Side-chain changes in a minibinder against a Dialister bacteriocin immunity protein

The surface that the binder covers on its target, a bacteriocin immunity protein from Dialister, is formed by helices and neighbouring loops and mixes aromatic with charged side chains. The binder is a helical protein of 94 residues that meets this surface with its first and second helices. All structures and binding effects described here come from computation, and none has been measured in the laboratory.

Target sequence: MDSGMYTEREMQCVKEGMGAVRSVLSGTDTEAKRRLLFYLDWYMDPYYKQDISGIKNDLKEILEKVAVSPEEEDIIDEALHLLEGYTDPPYPILAAYWGNLSEKHKPKALYLLQGAG

Starting binder sequence: SRELTKLKNRAKMKNQYLAMMISAEGGVTAQMVIELIGGIAWITDQFIELAKKLGDKKMLKEALETQAEFLRLKKEAEKKAAELAKKEAAEAGQ

Backbone model:
């Protein structure tokens, strides 16, 4: 079993580029979204030494859009966790649309926006 | 500090993922579990180290509590990873 293998599908999606990532995360396949977001927790973590410096801003924008979209609760939760763990302010999309978030998610969104200040 | 808060939240999130993998009935490989164990070990060490460097006694307490939770989960996770590795080897030998 290959180290770092979550699935080849998710790895290939990221290798194809941010257009493919956006397509999955804006699409209708909820399980594909969950799997891709779970893979991103590995991919974005500096411990695993994936160089994301060239696409970090694109990933941040994509994740902000997911967080403010009408997604399942766990998908929004995961997008917020990835933003919190692996990205830095500012969060202009989150700031503009955070009113869309449920009361459950608003506290973490507020925490993220504190750095945008 | 914002850096301490990021380390805390990353470590807690990864502990949650490890607990989920221990309980999972499918979709988890031995390598996924092993990699997560390594990542949590590293991030909790960084959390403890930075809290000490900054003299933040409250965050150091949180870092040690997070490490204690990880160590409880690690014993179960290593057992799960060993079981998964054995199953994967049997399937590969078919």
């Amino acid at each position: 079993m290959d180290s770092g293998m979550y699935t080849e599908r998710e790895m290939q999606c990221v290798k194809e580029g941010m257009g493919a990532v956006r397509s999955v995360l804006s699409g209708t396949d909820t399980e594909a979204k969950r799997r891709l977001l779970f893979y991103l927790d590995w991919y974005m973590d500096p411990y695993y030494k994936q160089d994301i410096s060239g696409i970090k801003n694109d990933l941040k924008e994509i994740l902000e859009k997911v967080a403010v979209s009408p997604e399942e609760e766990d998908i929004i939760d995961e997008a917020l966790h990835l933003l919190e763990g692996y990205t830095d302010p500012p969060y202009p999309i989150l700031a503009a649309y955070w009113g869309n978030l449920s009361e459950k998610h608003k506290p973490k969104a507020l925490y993220l926006l504190q750095g945008a200040g | 500090s914002r850096e301490l808060t990021k380390l805390k939240n990353r470590a807690k999130m990864k502990n949650q993922y490890l607990a989920m993998m221990i309980s999972a009935e499918g979709g988890v490989t031995a390598q996924m579990v092993i990699e997560l164990i390594g990542g949590i070990a590293w991030i909790t060490d960084q959390f403890i180290e930075l809290a000490k460097k900054l003299g933040d006694k409250k965050m150091l307490k949180e870092a040690l509590e997070t490490q204690a939770e990880f160590l409880r989960l690690k014993k179960e996770a290593e057992k799960k990873a060993a079981e998964l590795a054995k199953k994967e080897a049997a399937e590969a030998g078919q």

Each round makes a change to the template, the best binder so far, and compares the result with it.

Round 1. Gln31Arg leaves predicted binding about the same and is not kept. Neither side chain holds a steady contact with the target from this helix 2 position, which probably explains the tolerance. Binder Glu35 stops resting against target Tyr48, at no evident cost.

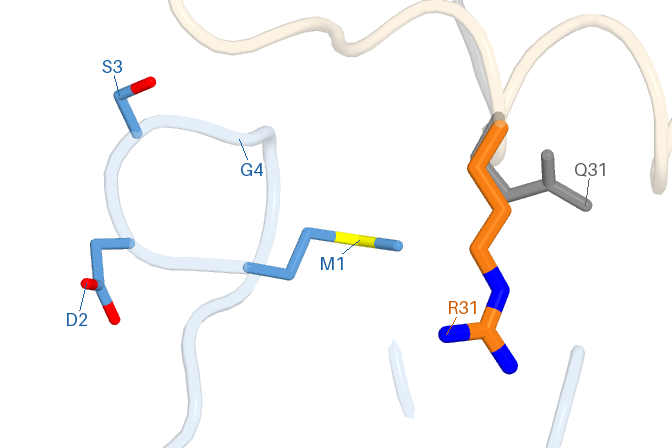
Gln31Arg is shown with target Met1, Asp2, Ser3 and Gly4, with the old side chain in gray, the new one in orange and target residues in blue. Throughout, dashed lines are the polar contacts of just the one model drawn; the description keeps to bonds found in a majority of the models.

Round 2. Leu36Glu is predicted to weaken binding, so leucine stays. This helix 2 residue only grazes target Tyr48, and the variant cannot be placed reliably on the target. Leucine may suit the local space better than a charged group does, although its slight contact explains little.

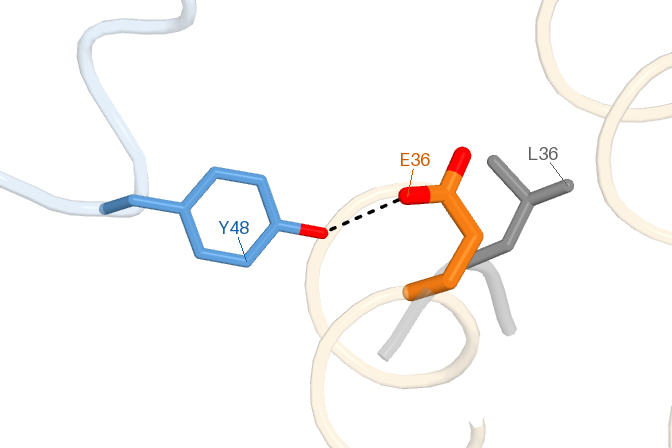
Leu36Glu is shown with target Tyr48.

Round 3. Arg2Ile ranks lower and is set aside. Arginine, at the start of helix 1, lies against target Pro89, whereas the isoleucine variant has no dependable modelled position. A short, branched side chain may lack the reach or the positive charge that suits this site.

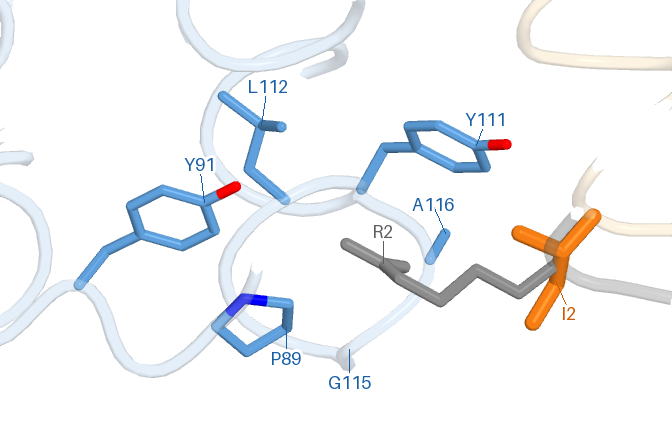
Arg2Ile is shown with target residues including Pro89, Tyr91 and Tyr111.

Round 4. Glu35Gln ranks about level with the template, which keeps glutamate. From helix 2, Glu35 hydrogen-bonds to target Trp42 and meets target Tyr48 through packing and a backbone hydrogen bond. Glutamine is similar in shape and could do likewise, but the variant's placement is too uncertain to tell.

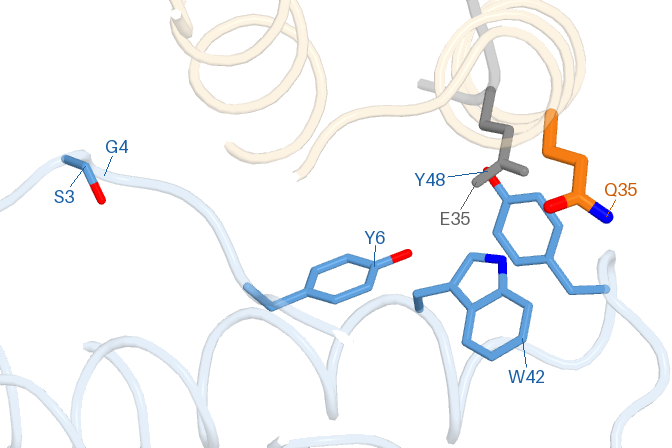
Glu35Gln is shown with target residues including Tyr6, Trp42 and Tyr48.

Round 5. Lys14Met is predicted to diminish binding and is dropped. The helix 1 lysine forms salt bridges with target Asp41 and Asp45 and a hydrogen bond with target Tyr86. Methionine offers similar length without the charged amine, so losing these interactions is the likely cause, though the model does not settle how the variant sits.

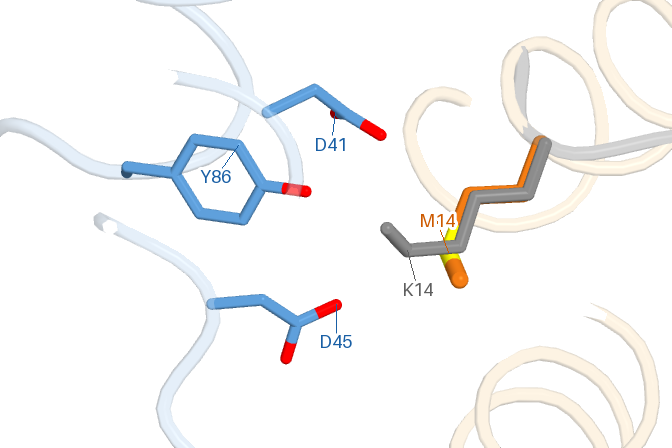
Lys14Met is shown with target Asp41, Asp45 and Tyr86, with the variant laid onto the template's pose.

Round 6. With Arg2Glu, predicted binding is weaker, and arginine remains. The side chain that lies against target Pro89 is replaced, and no reliable arrangement of the complex emerges. Since neutral isoleucine also ranks lower, the loss of arginine's length or charge is a more plausible cause than the acidic group alone.

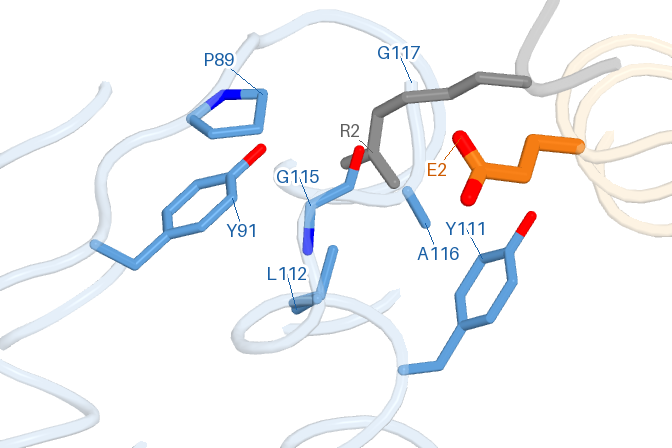
Arg2Glu is shown with target residues including Pro89, Tyr111 and Leu112.

Round 7. Asn9Trp makes little difference to predicted binding and is not adopted. At this helix 1 position, both asparagine and tryptophan press against target Glu84 and hydrogen-bond to it. The large indole ring apparently fits but finds no new partner.

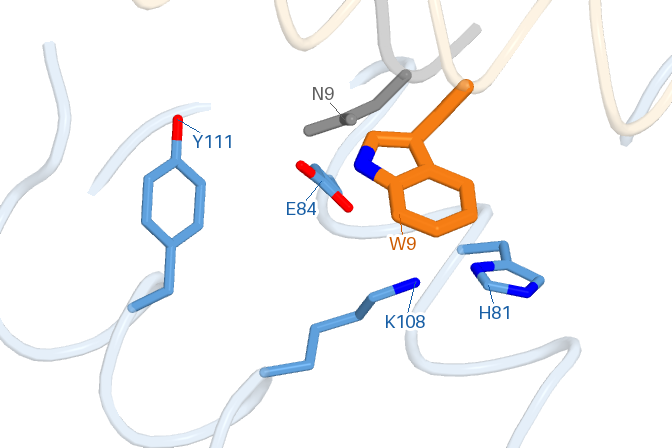
Asn9Trp is shown with target His81, Glu84, Lys108 and Tyr111.

Round 8. The Lys6His variant is less likely to bind, by the model, and is discarded. Lysine reaches from helix 1 to a target loop, forming a salt bridge with Asp88 and a hydrogen bond to the Thr87 backbone. Histidine is shorter and mostly neutral, so it probably cannot substitute, although its own contacts are unresolved.

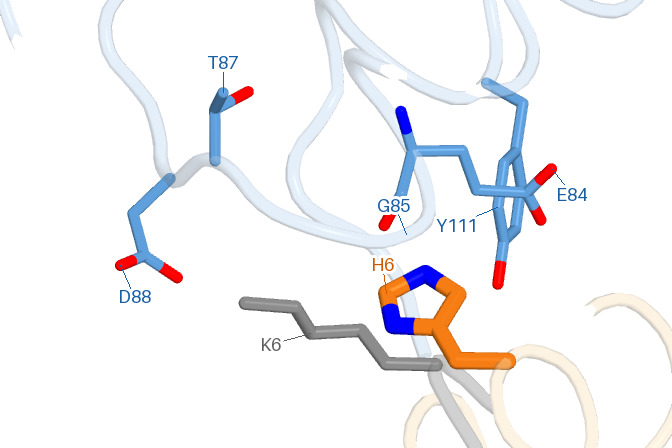
Lys6His is shown with target residues including Thr87 and Asp88.

Round 9. Gly38Pro ranks about the same, and the template stands. The helix 2 glycine just brushes target Tyr47, and the proline variant's position is uncertain. Proline often disturbs a helix, and the contacts do not explain why no penalty appears here.

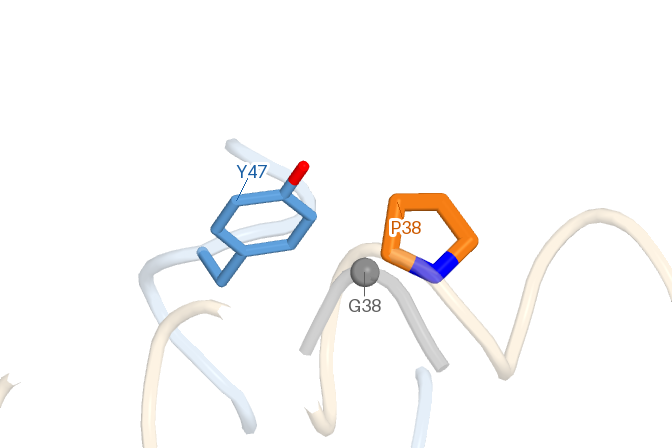
Gly38Pro is shown with target Tyr47.

Round 10. Met32Gln is predicted to boost binding and enters the template. Methionine on helix 2 lies against target Tyr6 and Phe38. Glutamine gives up Phe38 but stays against Tyr6 and hydrogen-bonds to its backbone. Elsewhere, binder Val28 gains contact with target Met5, while binder Glu35 loses its packing against target Tyr48. The gain may come from the amide engaging a loop, where backbone groups are often free to take a partner.

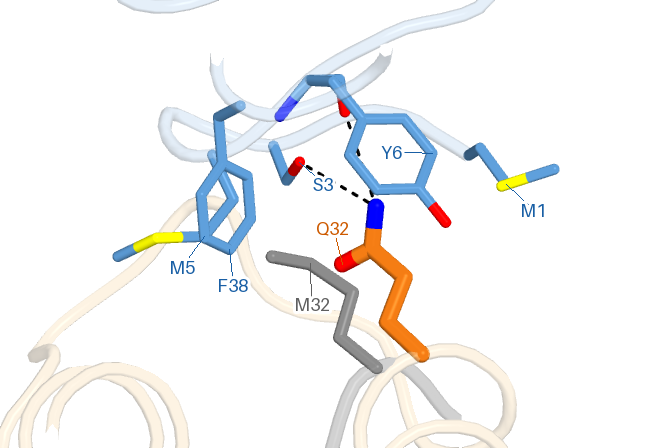
Met32Gln is shown with target residues including Met5, Tyr6 and Phe38.

Round 11. Tyr17Lys makes predicted binding much stronger and is carried forward. The helix 1 tyrosine rests against target Phe38 and Asp41 and hydrogen-bonds to target Glu78. Lysine preserves that packing and forms salt bridges with target Asp41 and Glu78, while binder Arg2 gains contact with target Tyr111. Lysine seems to suit both features of the site, with a hydrocarbon stem for the aromatic ring and a positive tip for the carboxylates.

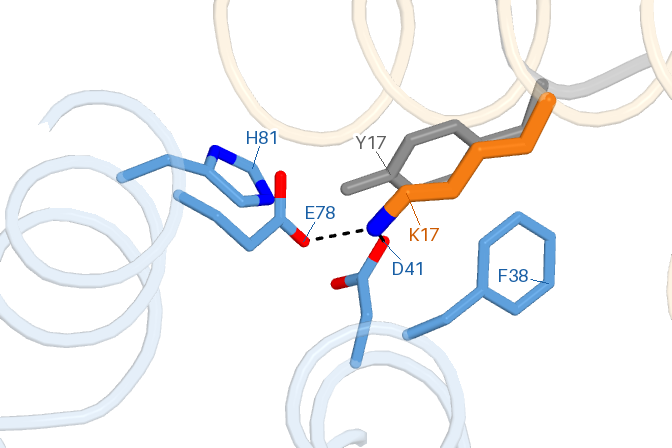
Tyr17Lys is shown with target Phe38, Asp41, Glu78 and His81.

Round 12. Gln32Asp ranks far lower, so glutamine is retained. Glutamine touches target Tyr6 and bonds to its backbone, whereas the aspartate variant yields no trustworthy complex. Aspartate is shorter than both glutamine and methionine, is negatively charged and normally lacks a side-chain hydrogen-bond donor. Any of these differences could contribute.

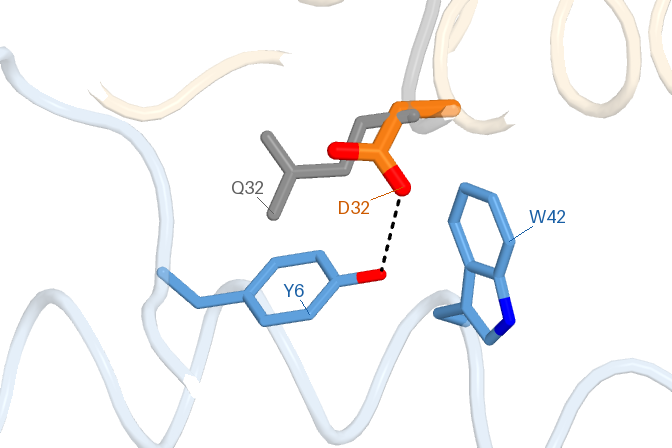
Gln32Asp is shown with target Tyr6 and Trp42.

Round 13. Met13Arg is predicted to strengthen binding and joins the template. Methionine on helix 1 lies against target His81. Arginine keeps that contact and adds salt bridges with target Asp77 and Glu78. As at binder position 17, the benefit probably comes from bringing positive charge to acidic residues without sacrificing packing.

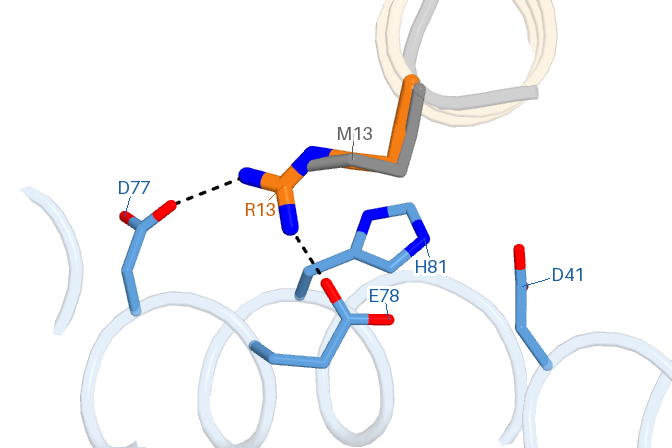
Met13Arg is shown with target Asp41, Asp77, Glu78 and His81.

Round 14. Glu78Lys in the binder leaves predicted binding essentially unchanged and is not kept. This residue sits on helix 3 and has no lasting target contact before or after the change. Added positive charge appears to offer little without a partner on the target.

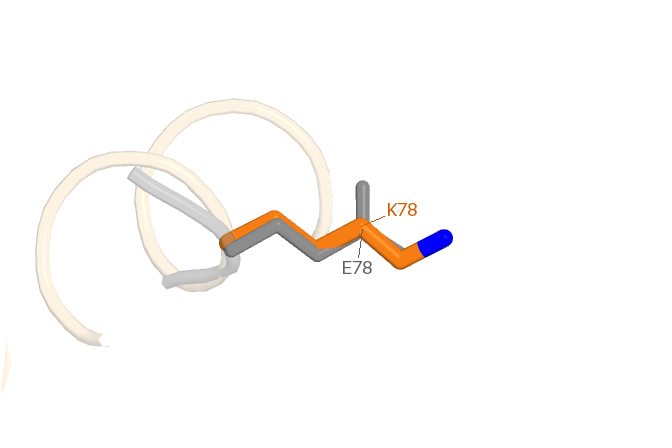
Binder Glu78Lys is shown with no target residue close enough to be drawn.

Round 15. Predicted binding is weaker with Leu36Phe, and the template keeps leucine. The light touch on target Tyr48 gives way to packing against target Phe38, a new contact that does not explain the decline. Since glutamate also ranks lower, the site may prefer a nonpolar side chain of moderate size.

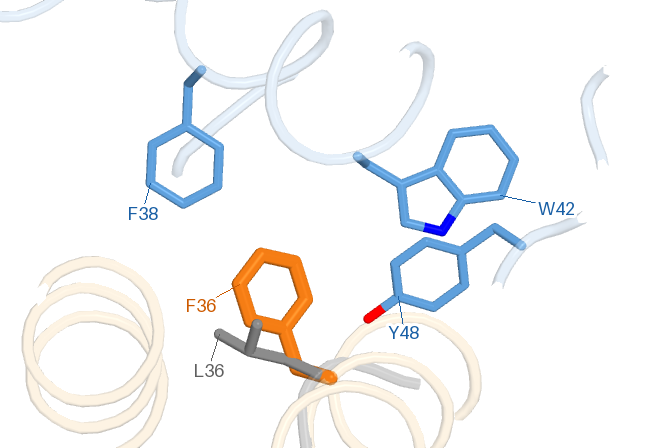
Leu36Phe is shown with target Phe38, Trp42 and Tyr48.

Round 16. Thr5Arg ranks about level with the template and is not adopted. Arginine on helix 1 keeps threonine's contact with target Tyr111 and adds packing and a salt bridge with target Glu84. Binder Lys6 also regains a hydrogen bond to the target Thr87 backbone, but binder Arg13 now lies near the positive charge of target Lys108. That repulsion may offset the gains.

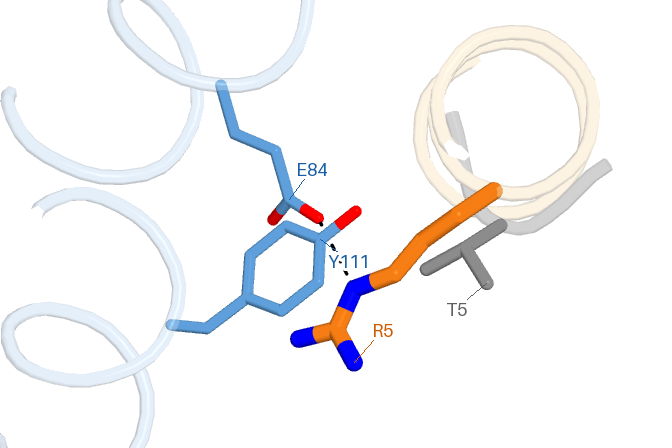
Thr5Arg is shown with target Glu84 and Tyr111.

The best design overall carries Met13Arg + Tyr17Lys + Met32Gln. It ranks far higher than the starting binder, and its interface is modelled with confidence.

Final binder sequence: SRELTKLKNRAKRKNQKLAMMISAEGGVTAQQVIELIGGIAWITDQFIELAKKLGDKKMLKEALETQAEFLRLKKEAEKKAAELAKKEAAEAGQ

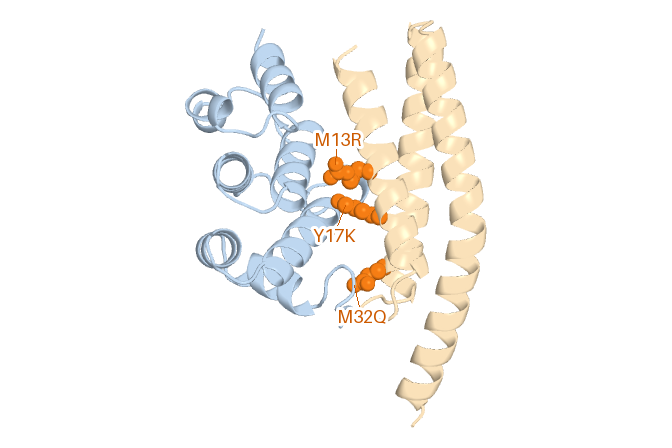
The final complex is shown with the target in pale blue, the binder in pale orange and the side chains that differ from the start as orange spheres.

Against this target, the predictions favor long, positively charged side chains along helix 1, placed where they meet acidic residues. Binder Lys6 pairs with target Asp88, Arg10 with Asp45, Arg13 with Asp77 and Glu78, Lys14 with Asp41 and Asp45, and Lys17 with Asp41 and Glu78. Several also pack against target rings, which a long hydrocarbon stem allows. Arginine is preferred at binder position 2 as well, where it ends up against target Tyr111, while positions 5 and 9 accept the larger residues tried without predicted benefit.

On helix 2, the predictions favor a neutral amide at position 32 that can reach the target Tyr6 backbone, and leucine at position 36. Binder Glu35 hydrogen-bonds to target Trp42 and Tyr48, though its charge may be dispensable. Nonpolar contacts complete the modelled interface, with binder Met20 and Met21 against target Met5 and Phe38, binder Val28 against target Met5, and binder Trp42 against target Tyr47. These nonpolar positions, like Arg10, are never varied, so their importance is inferred from contacts alone.

The predictions argue against removing the long basic side chains at binder positions 2, 6 and 14, placing acidic residues at 2, 32 or 36, or putting a bulky ring at 36. They give no reward for positive charge at positions 31 and 78, which lack steady target contact, and favor it most where it reaches target carboxylates while preserving existing packing.